User: The target is a SnoaL-like domain protein.

Target sequence: MSQKLQNAQNLYLEGIRDGNIEVVKKYTGERYTQHSTGVEDGPEGFMAFFKGFLERTNSRDIQVIRAIEDGRYVFVHVYQDIDNGTAKWVTTDLFDTDSDDKIVEHWDVIAAYQEPEDTASGNDMILGNFELKDLDKTEENKALIRNLLVEVFQNGHLDALDKYVSSEKYIQHNPHLPDGIEALREFLSSHDLSYDFVFNVIGQGDHVVSYSKATYEGQEMAVFDIFRIENGKIVEQWDNMEPIPPRTEWANTGKF

Starting nanobody sequence: QVQLVETGGGLVQPGGSLRLSCTASGYTIMFWNMNWVRQAPGKGLEWLSGIAALSDVTYYVDSVKGRFTISRDNAKNTLYLQMNSLQPDDTAVYFCARAKPQIPGDGGFAYWGQGTQVTVSS

Advisor: Every structure and outcome here comes from computational prediction, not from an assay.

User: Imagine a mutant that differs from the starting binder only by M30R. How would its affinity compare?

Advisor: Its predicted affinity is higher. M30, in CDR1, has no stable contact with the target, whereas R30 forms a salt bridge with target E217 and a hydrogen bond to target Y216. Arginine's long, charged side chain seems to use polar partners that methionine cannot. Binder Q102 also picks up target F49. This mutant becomes the incumbent, the best design so far and the base for further mutations.

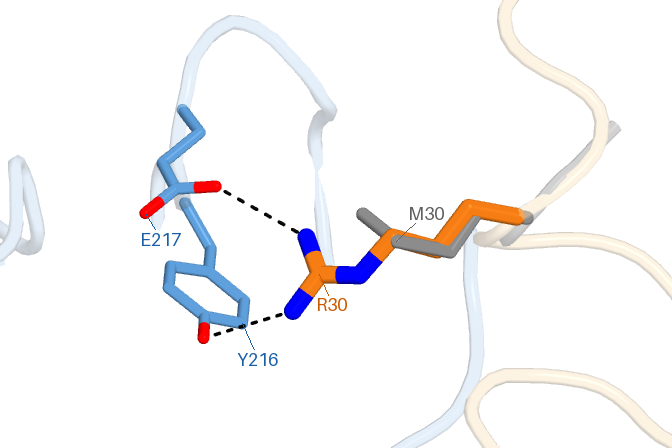
M30R beside target Y216 and E217, with the old side chain in gray, the new one in orange and target residues in blue. In every panel, a dashed line is a polar contact in that particular model; some don't hold up in repeat predictions, and the text doesn't count them.

User: Does A53G make this a better binder?

Advisor: Yes, it is predicted to. Neither residue at this CDR2 position holds a target contact, but binder F31 gains packing against target P243, and binder W32 against target I244. Glycine's small size or flexibility may let neighboring CDR1 settle closer. A53G joins the incumbent.

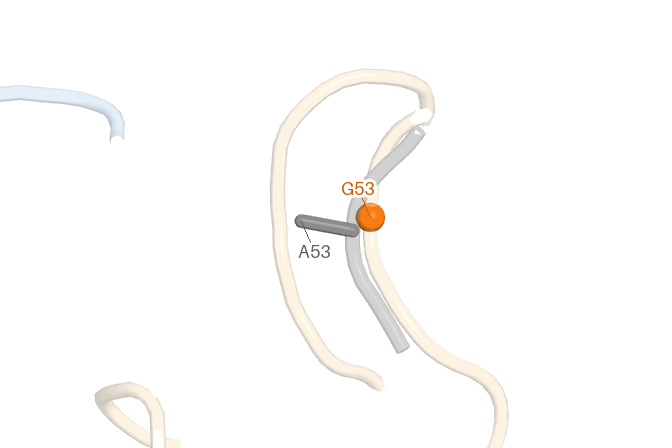
A53G, with no target residue near enough to draw.

User: What's A52D/L54I likely to do to binding?

Advisor: Likely diminish it greatly. D52 presses against target A112, which A52 only grazes, and I54 adds target M221 to leucine's contact with M241. Meanwhile, binder R30 loses its hydrogen bond to target Y216, and binder F31 loses target M221. A charge against a nonpolar side chain could be costly, as could isoleucine displacing CDR1, but the two effects cannot be separated. The incumbent stays.

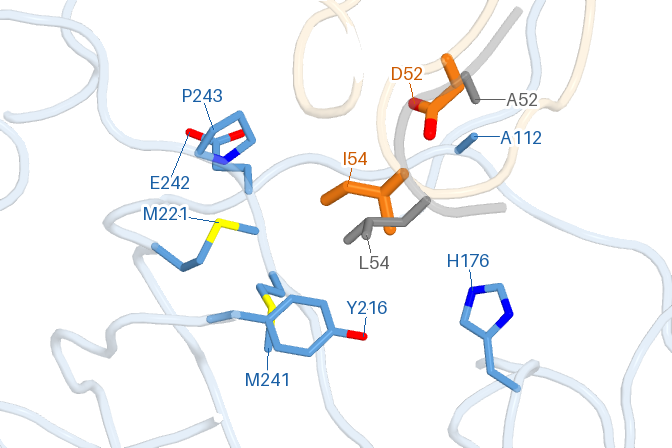
A52D/L54I with nearby target residues, including A112, M221 and M241.

User: Say whether G105L hurts or helps binding.

Advisor: Neither, by the prediction. G105, in CDR3, only brushes target R56. Leucine reaches target I82 and A87, while binder F31 loses target M221. There appears to be room for a larger side chain, but filling it brings no net benefit, so glycine stays.

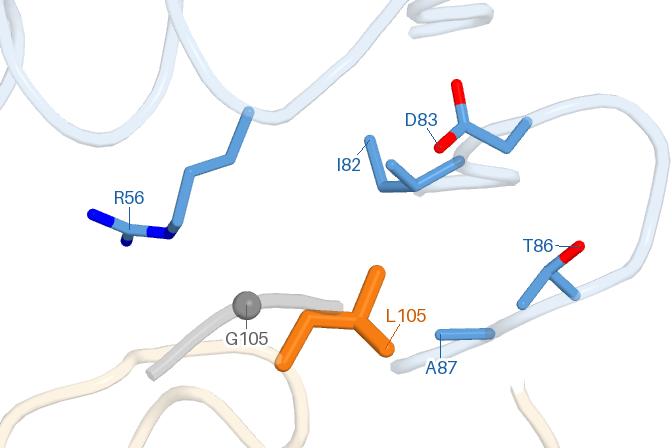
G105L among target R56, I82, D83, T86 and A87.

User: Imagine the incumbent with only W32L changed. How would its affinity compare?

Advisor: Predicted affinity is far lower. W32, in CDR1, hydrogen bonds to target Q219 and lies against Q219, P243, I244 and P245. The mutant cannot be placed reliably on the target, so its contacts are unknown. Leucine is probably too small to replace a broad ring spread over this proline-rich patch. W32 stays.

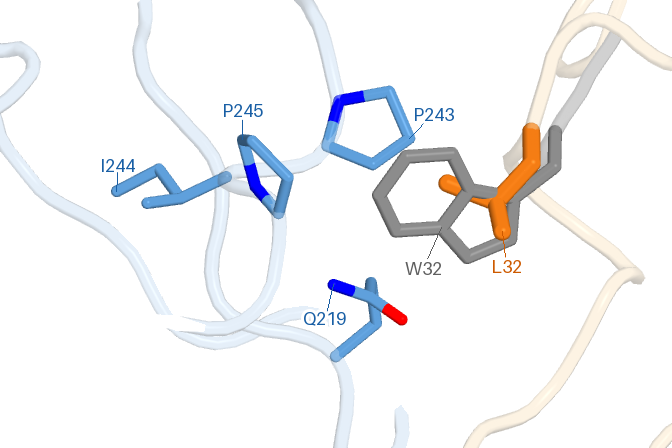
W32L with target Q219, P243, I244 and P245.

User: Does P101T/G108R make this a better binder?

Advisor: Yes, in the prediction it does. In CDR3, P101 only skims target E242, and G108 has no lasting contact. Now T101 rests against target G38 and F49, while R108 also lies on F49 and hydrogen bonds to the G38 backbone. These gains apparently outweigh binder F31 and L54 losing target M221 and M241, respectively. Neither mutation can be credited alone, and both enter the incumbent.

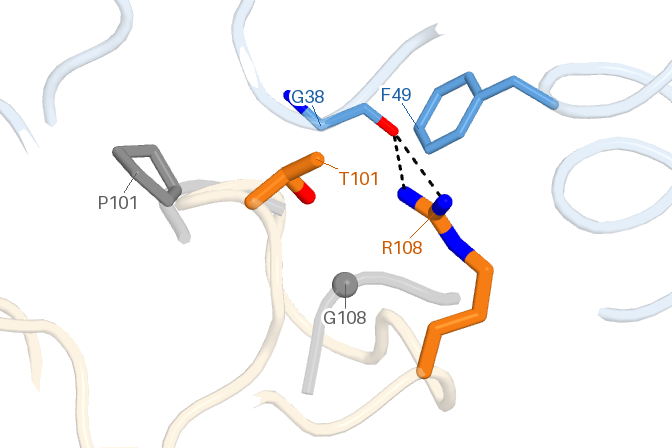
P101T/G108R beside target G38 and F49, with the old binder overlaid on the new pose.

User: What's Q102G/I103F likely to do to binding?

Advisor: Likely diminish it. Glycine gives up most of Q102's packing against target E242. F103 keeps target F49, W89 and I110 but loses F53, so a larger ring does not necessarily fit this hydrophobic cluster better. Binder P104 also loses target A87, and binder G105 its backbone hydrogen bond to target R56. Either mutation could be responsible, and neither is kept.

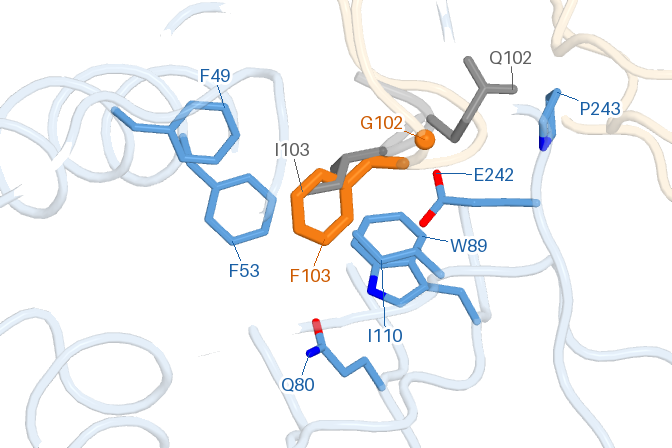
Q102G/I103F with target residues including F49, F53, W89, I110 and E242.

User: Say whether T101H hurts or helps binding.

Advisor: It is predicted to hurt. Histidine keeps target F49 and adds a hydrogen bond to target S36, but loses threonine's packing against target G38. Compact threonine may fit this spot better than a ring, and an extra hydrogen bond need not pay for a poorer fit. T101 stays.

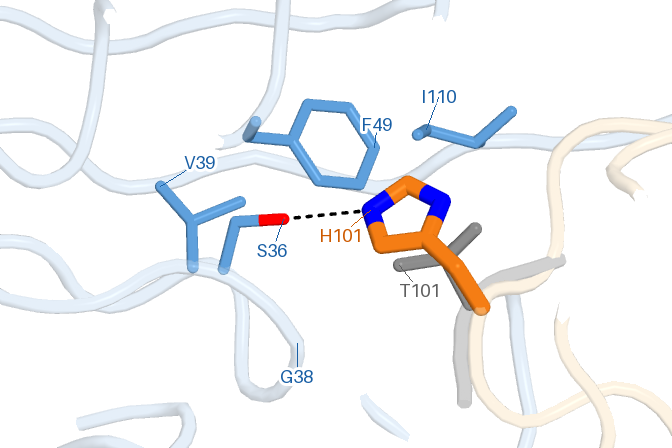
T101H among target S36, G38, V39, F49 and I110.

User: Suppose the only change is S55I/Q102I. How would affinity compare?

Advisor: It is expected to be lower than the incumbent's. I55 packs against target A112 and H176, which serine scarcely reaches, and I102 trades glutamine's contact with target E242 for I110 and A111. However, binder G105 and R108 lose their hydrogen bonds to target R56 and G38, and binder I103 loses target I110. The added hydrophobic packing may come at the cost of CDR3's seating. The incumbent stands.

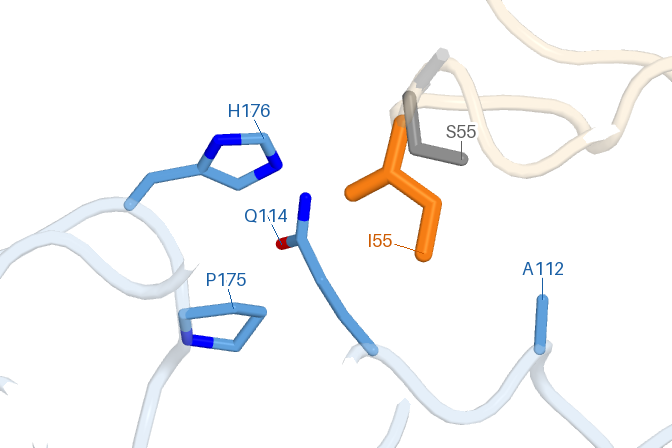
S55I beside target A112, Q114, P175 and H176.

User: Does F31Y/S55N make this a better binder?

Advisor: No, it is predicted to be a worse one. Y31 keeps phenylalanine's contacts with target Y216, Q219 and P243, with no evident partner for its hydroxyl. N55 replaces serine's faint contacts with a hydrogen bond to the target A112 backbone, but binder L54 loses its backbone hydrogen bond to target H176. That may be a poor exchange, though neither mutation is isolated. Both are dropped.

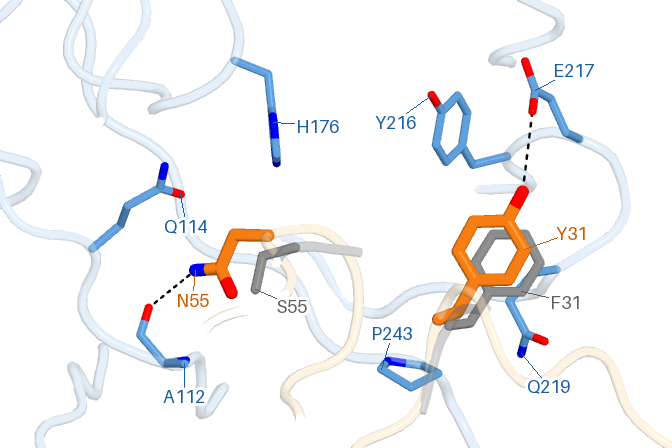
F31Y/S55N with target residues including A112, H176, Y216, Q219 and P243.

User: What's R30K/F31P likely to do to binding?

Advisor: Likely weaken it. Lysine keeps the positive charge but holds neither of arginine's bonds to target Y216 and E217. P31 retains target Q219 and P243 but loses Y216. Arginine's reach may matter, or proline may reshape CDR1 and pull its neighbor away. The incumbent is unchanged.

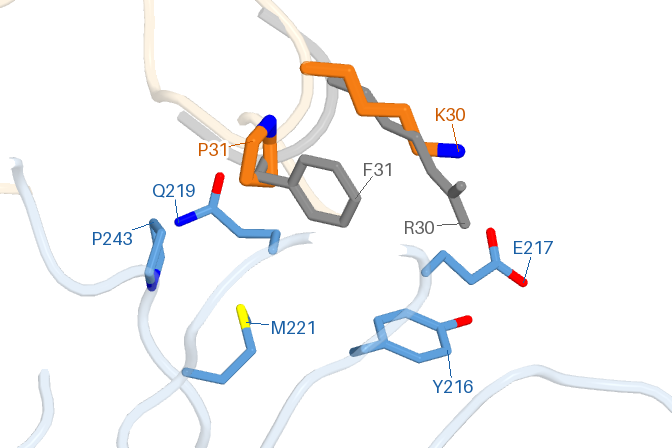
R30K/F31P with target Y216, E217, Q219, M221 and P243.

User: Say whether G105K hurts or helps binding.

Advisor: It hurts predicted binding badly. Glycine's backbone hydrogen bond to target R56 disappears, lysine finds no stable partner, and binder I103 loses target W89. Since leucine is tolerated here in an earlier incumbent, size alone is an unlikely cause, and repulsion from the positively charged R56 is more plausible. G105 stays.

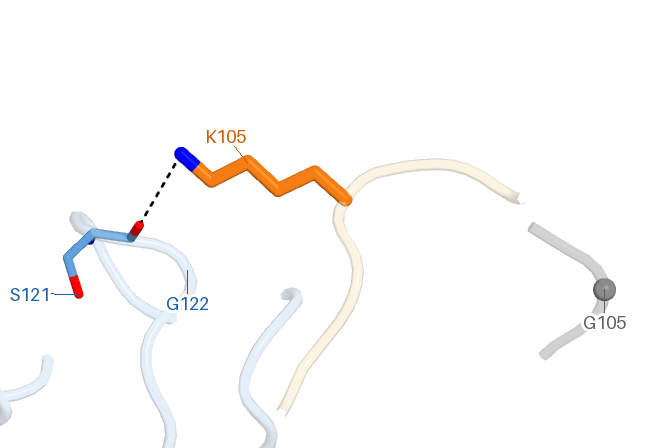
G105K with target S121 and G122, the old binder overlaid on the new pose.

User: Imagine a mutant differing from the incumbent only by W32V/P104L. How would its affinity compare?

Advisor: Its computed affinity is far lower. W32 covers target P243, I244 and P245, whereas valine hardly reaches P243. L104 keeps proline's contact with target W89 but loses A87. New contacts from binder W47 and Y59 to target T86 and K88 do not compensate. Given W32L, losing tryptophan is a likely cause, though P104L may contribute. Neither is kept.

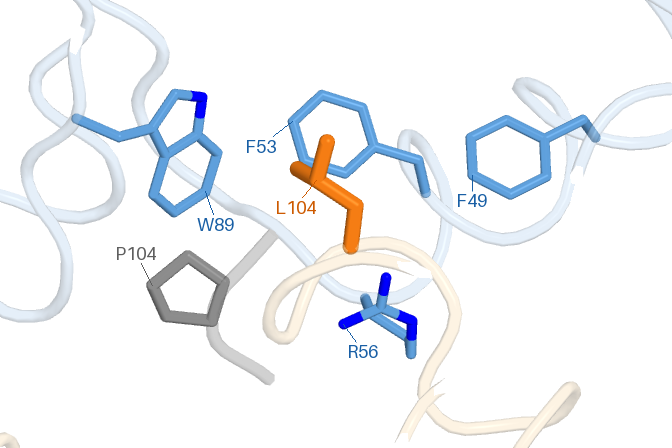
P104L with target F49, F53, R56 and W89, the old binder overlaid on the new pose.

User: Does G105W make this a better binder?

Advisor: No, predicted binding is about the same. Tryptophan keeps the backbone hydrogen bond to target R56 and adds packing against R56, I82, D83 and T86. Binder L54 loses its hydrogen bond to target H176, perhaps offsetting the gain. As with leucine, uncharged bulk seems tolerated but unrewarded, so the incumbent keeps glycine.

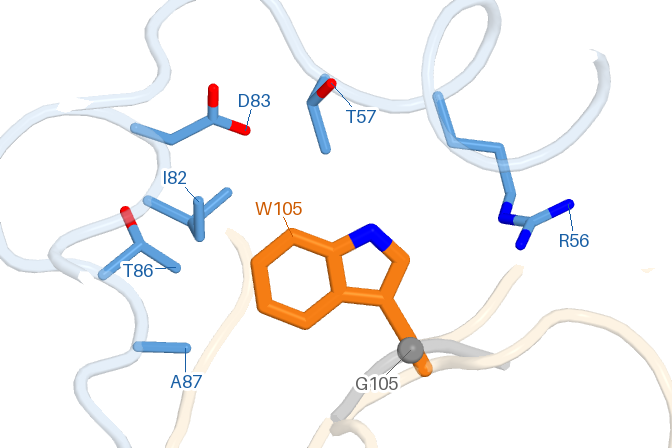
G105W among target R56, T57, I82, D83, T86 and A87.

User: What's Y59L likely to do to binding?

Advisor: Likely diminish it. Both side chains at this CDR2 position rest on target A87. Binder P104 loses its own contact with that residue, but binder F31, L54 and Q102 all gain packing, so the contacts do not clearly explain the decline. Y59 stays.

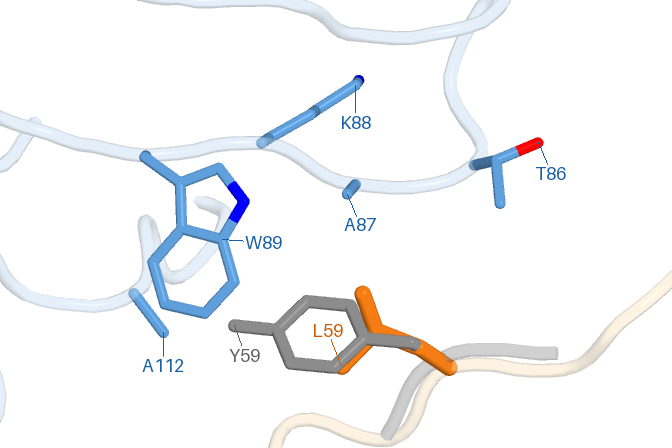
Y59L with target T86, A87, K88, W89 and A112.

User: Say whether F31R/R98Y hurts or helps binding.

Advisor: It is predicted to hurt greatly. In the incumbent, F31 sits against target Y216, Q219 and P243, and R98 forms a salt bridge with target E249. The mutant has no reliable pose from which to read new contacts. Putting a charge in an aromatic ring's place and removing a salt bridge could each be damaging, but their shares are unknown. The incumbent stays.

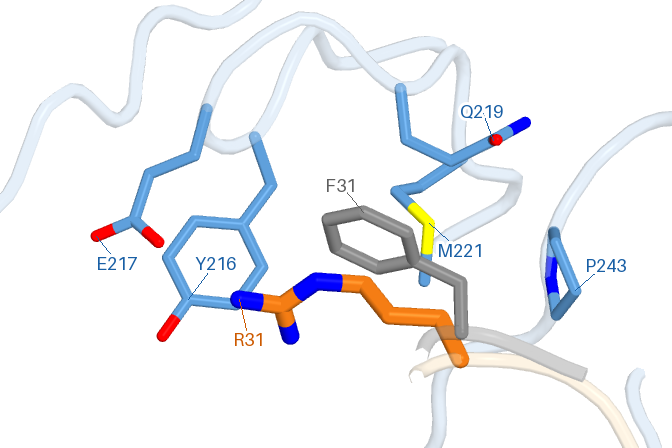
F31R with target Y216, E217, Q219, M221 and P243, the mutant overlaid on the earlier design's pose.

User: Which design is best overall, and what does this target want from a binder?

Advisor: The best carries M30R/A53G/P101T/G108R. It is predicted to bind far better than the starting nanobody, with a confidently modelled interface.

Final sequence: QVQLVETGGGLVQPGGSLRLSCTASGYTIRFWNMNWVRQAPGKGLEWLSGIAGLSDVTYYVDSVKGRFTISRDNAKNTLYLQMNSLQPDDTAVYFCARAKTQIPGDGRFAYWGQGTQVTVSS

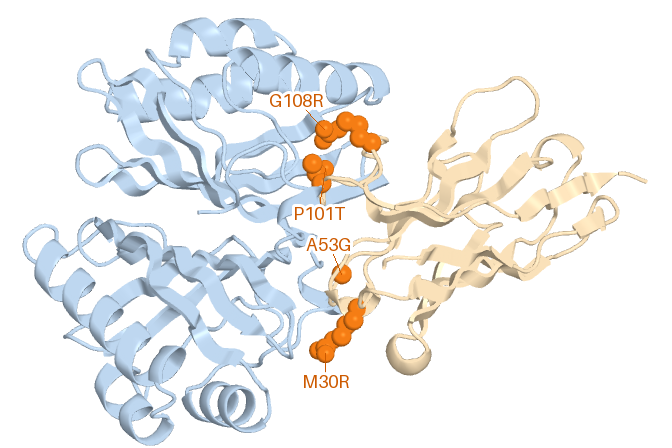
The whole final complex, with the target in pale blue, the binder in pale orange and side chains that differ from the start as orange spheres.

In CDR1, the predictions favor arginine at 30 to pair with target E217 and Y216, phenylalanine at 31 against target Y216, Q219 and P243, and especially tryptophan at 32 across target P243 to P245. In CDR2, they favor glycine at 53, an L54 backbone positioned to bond with target H176, and tyrosine over leucine at 59.

In CDR3, the favored design sets hydrophobic I103 among target F49, F53, W89 and I110, flanked by binder Q102 and P104. Compact T101 and long R108 engage target G38 and F49, while binder R98 and Y111 offer a positive charge and a hydrogen bond to target E249.

The predictions argue against shrinking binder W32, or placing lysine at 105 or histidine at 101. A52D/L54I and F31R/R98Y are strongly disfavored as pairs. Uncharged bulk at binder position 105 gains nothing, and added packing tends to go unrewarded when existing hydrogen bonds are lost along the way.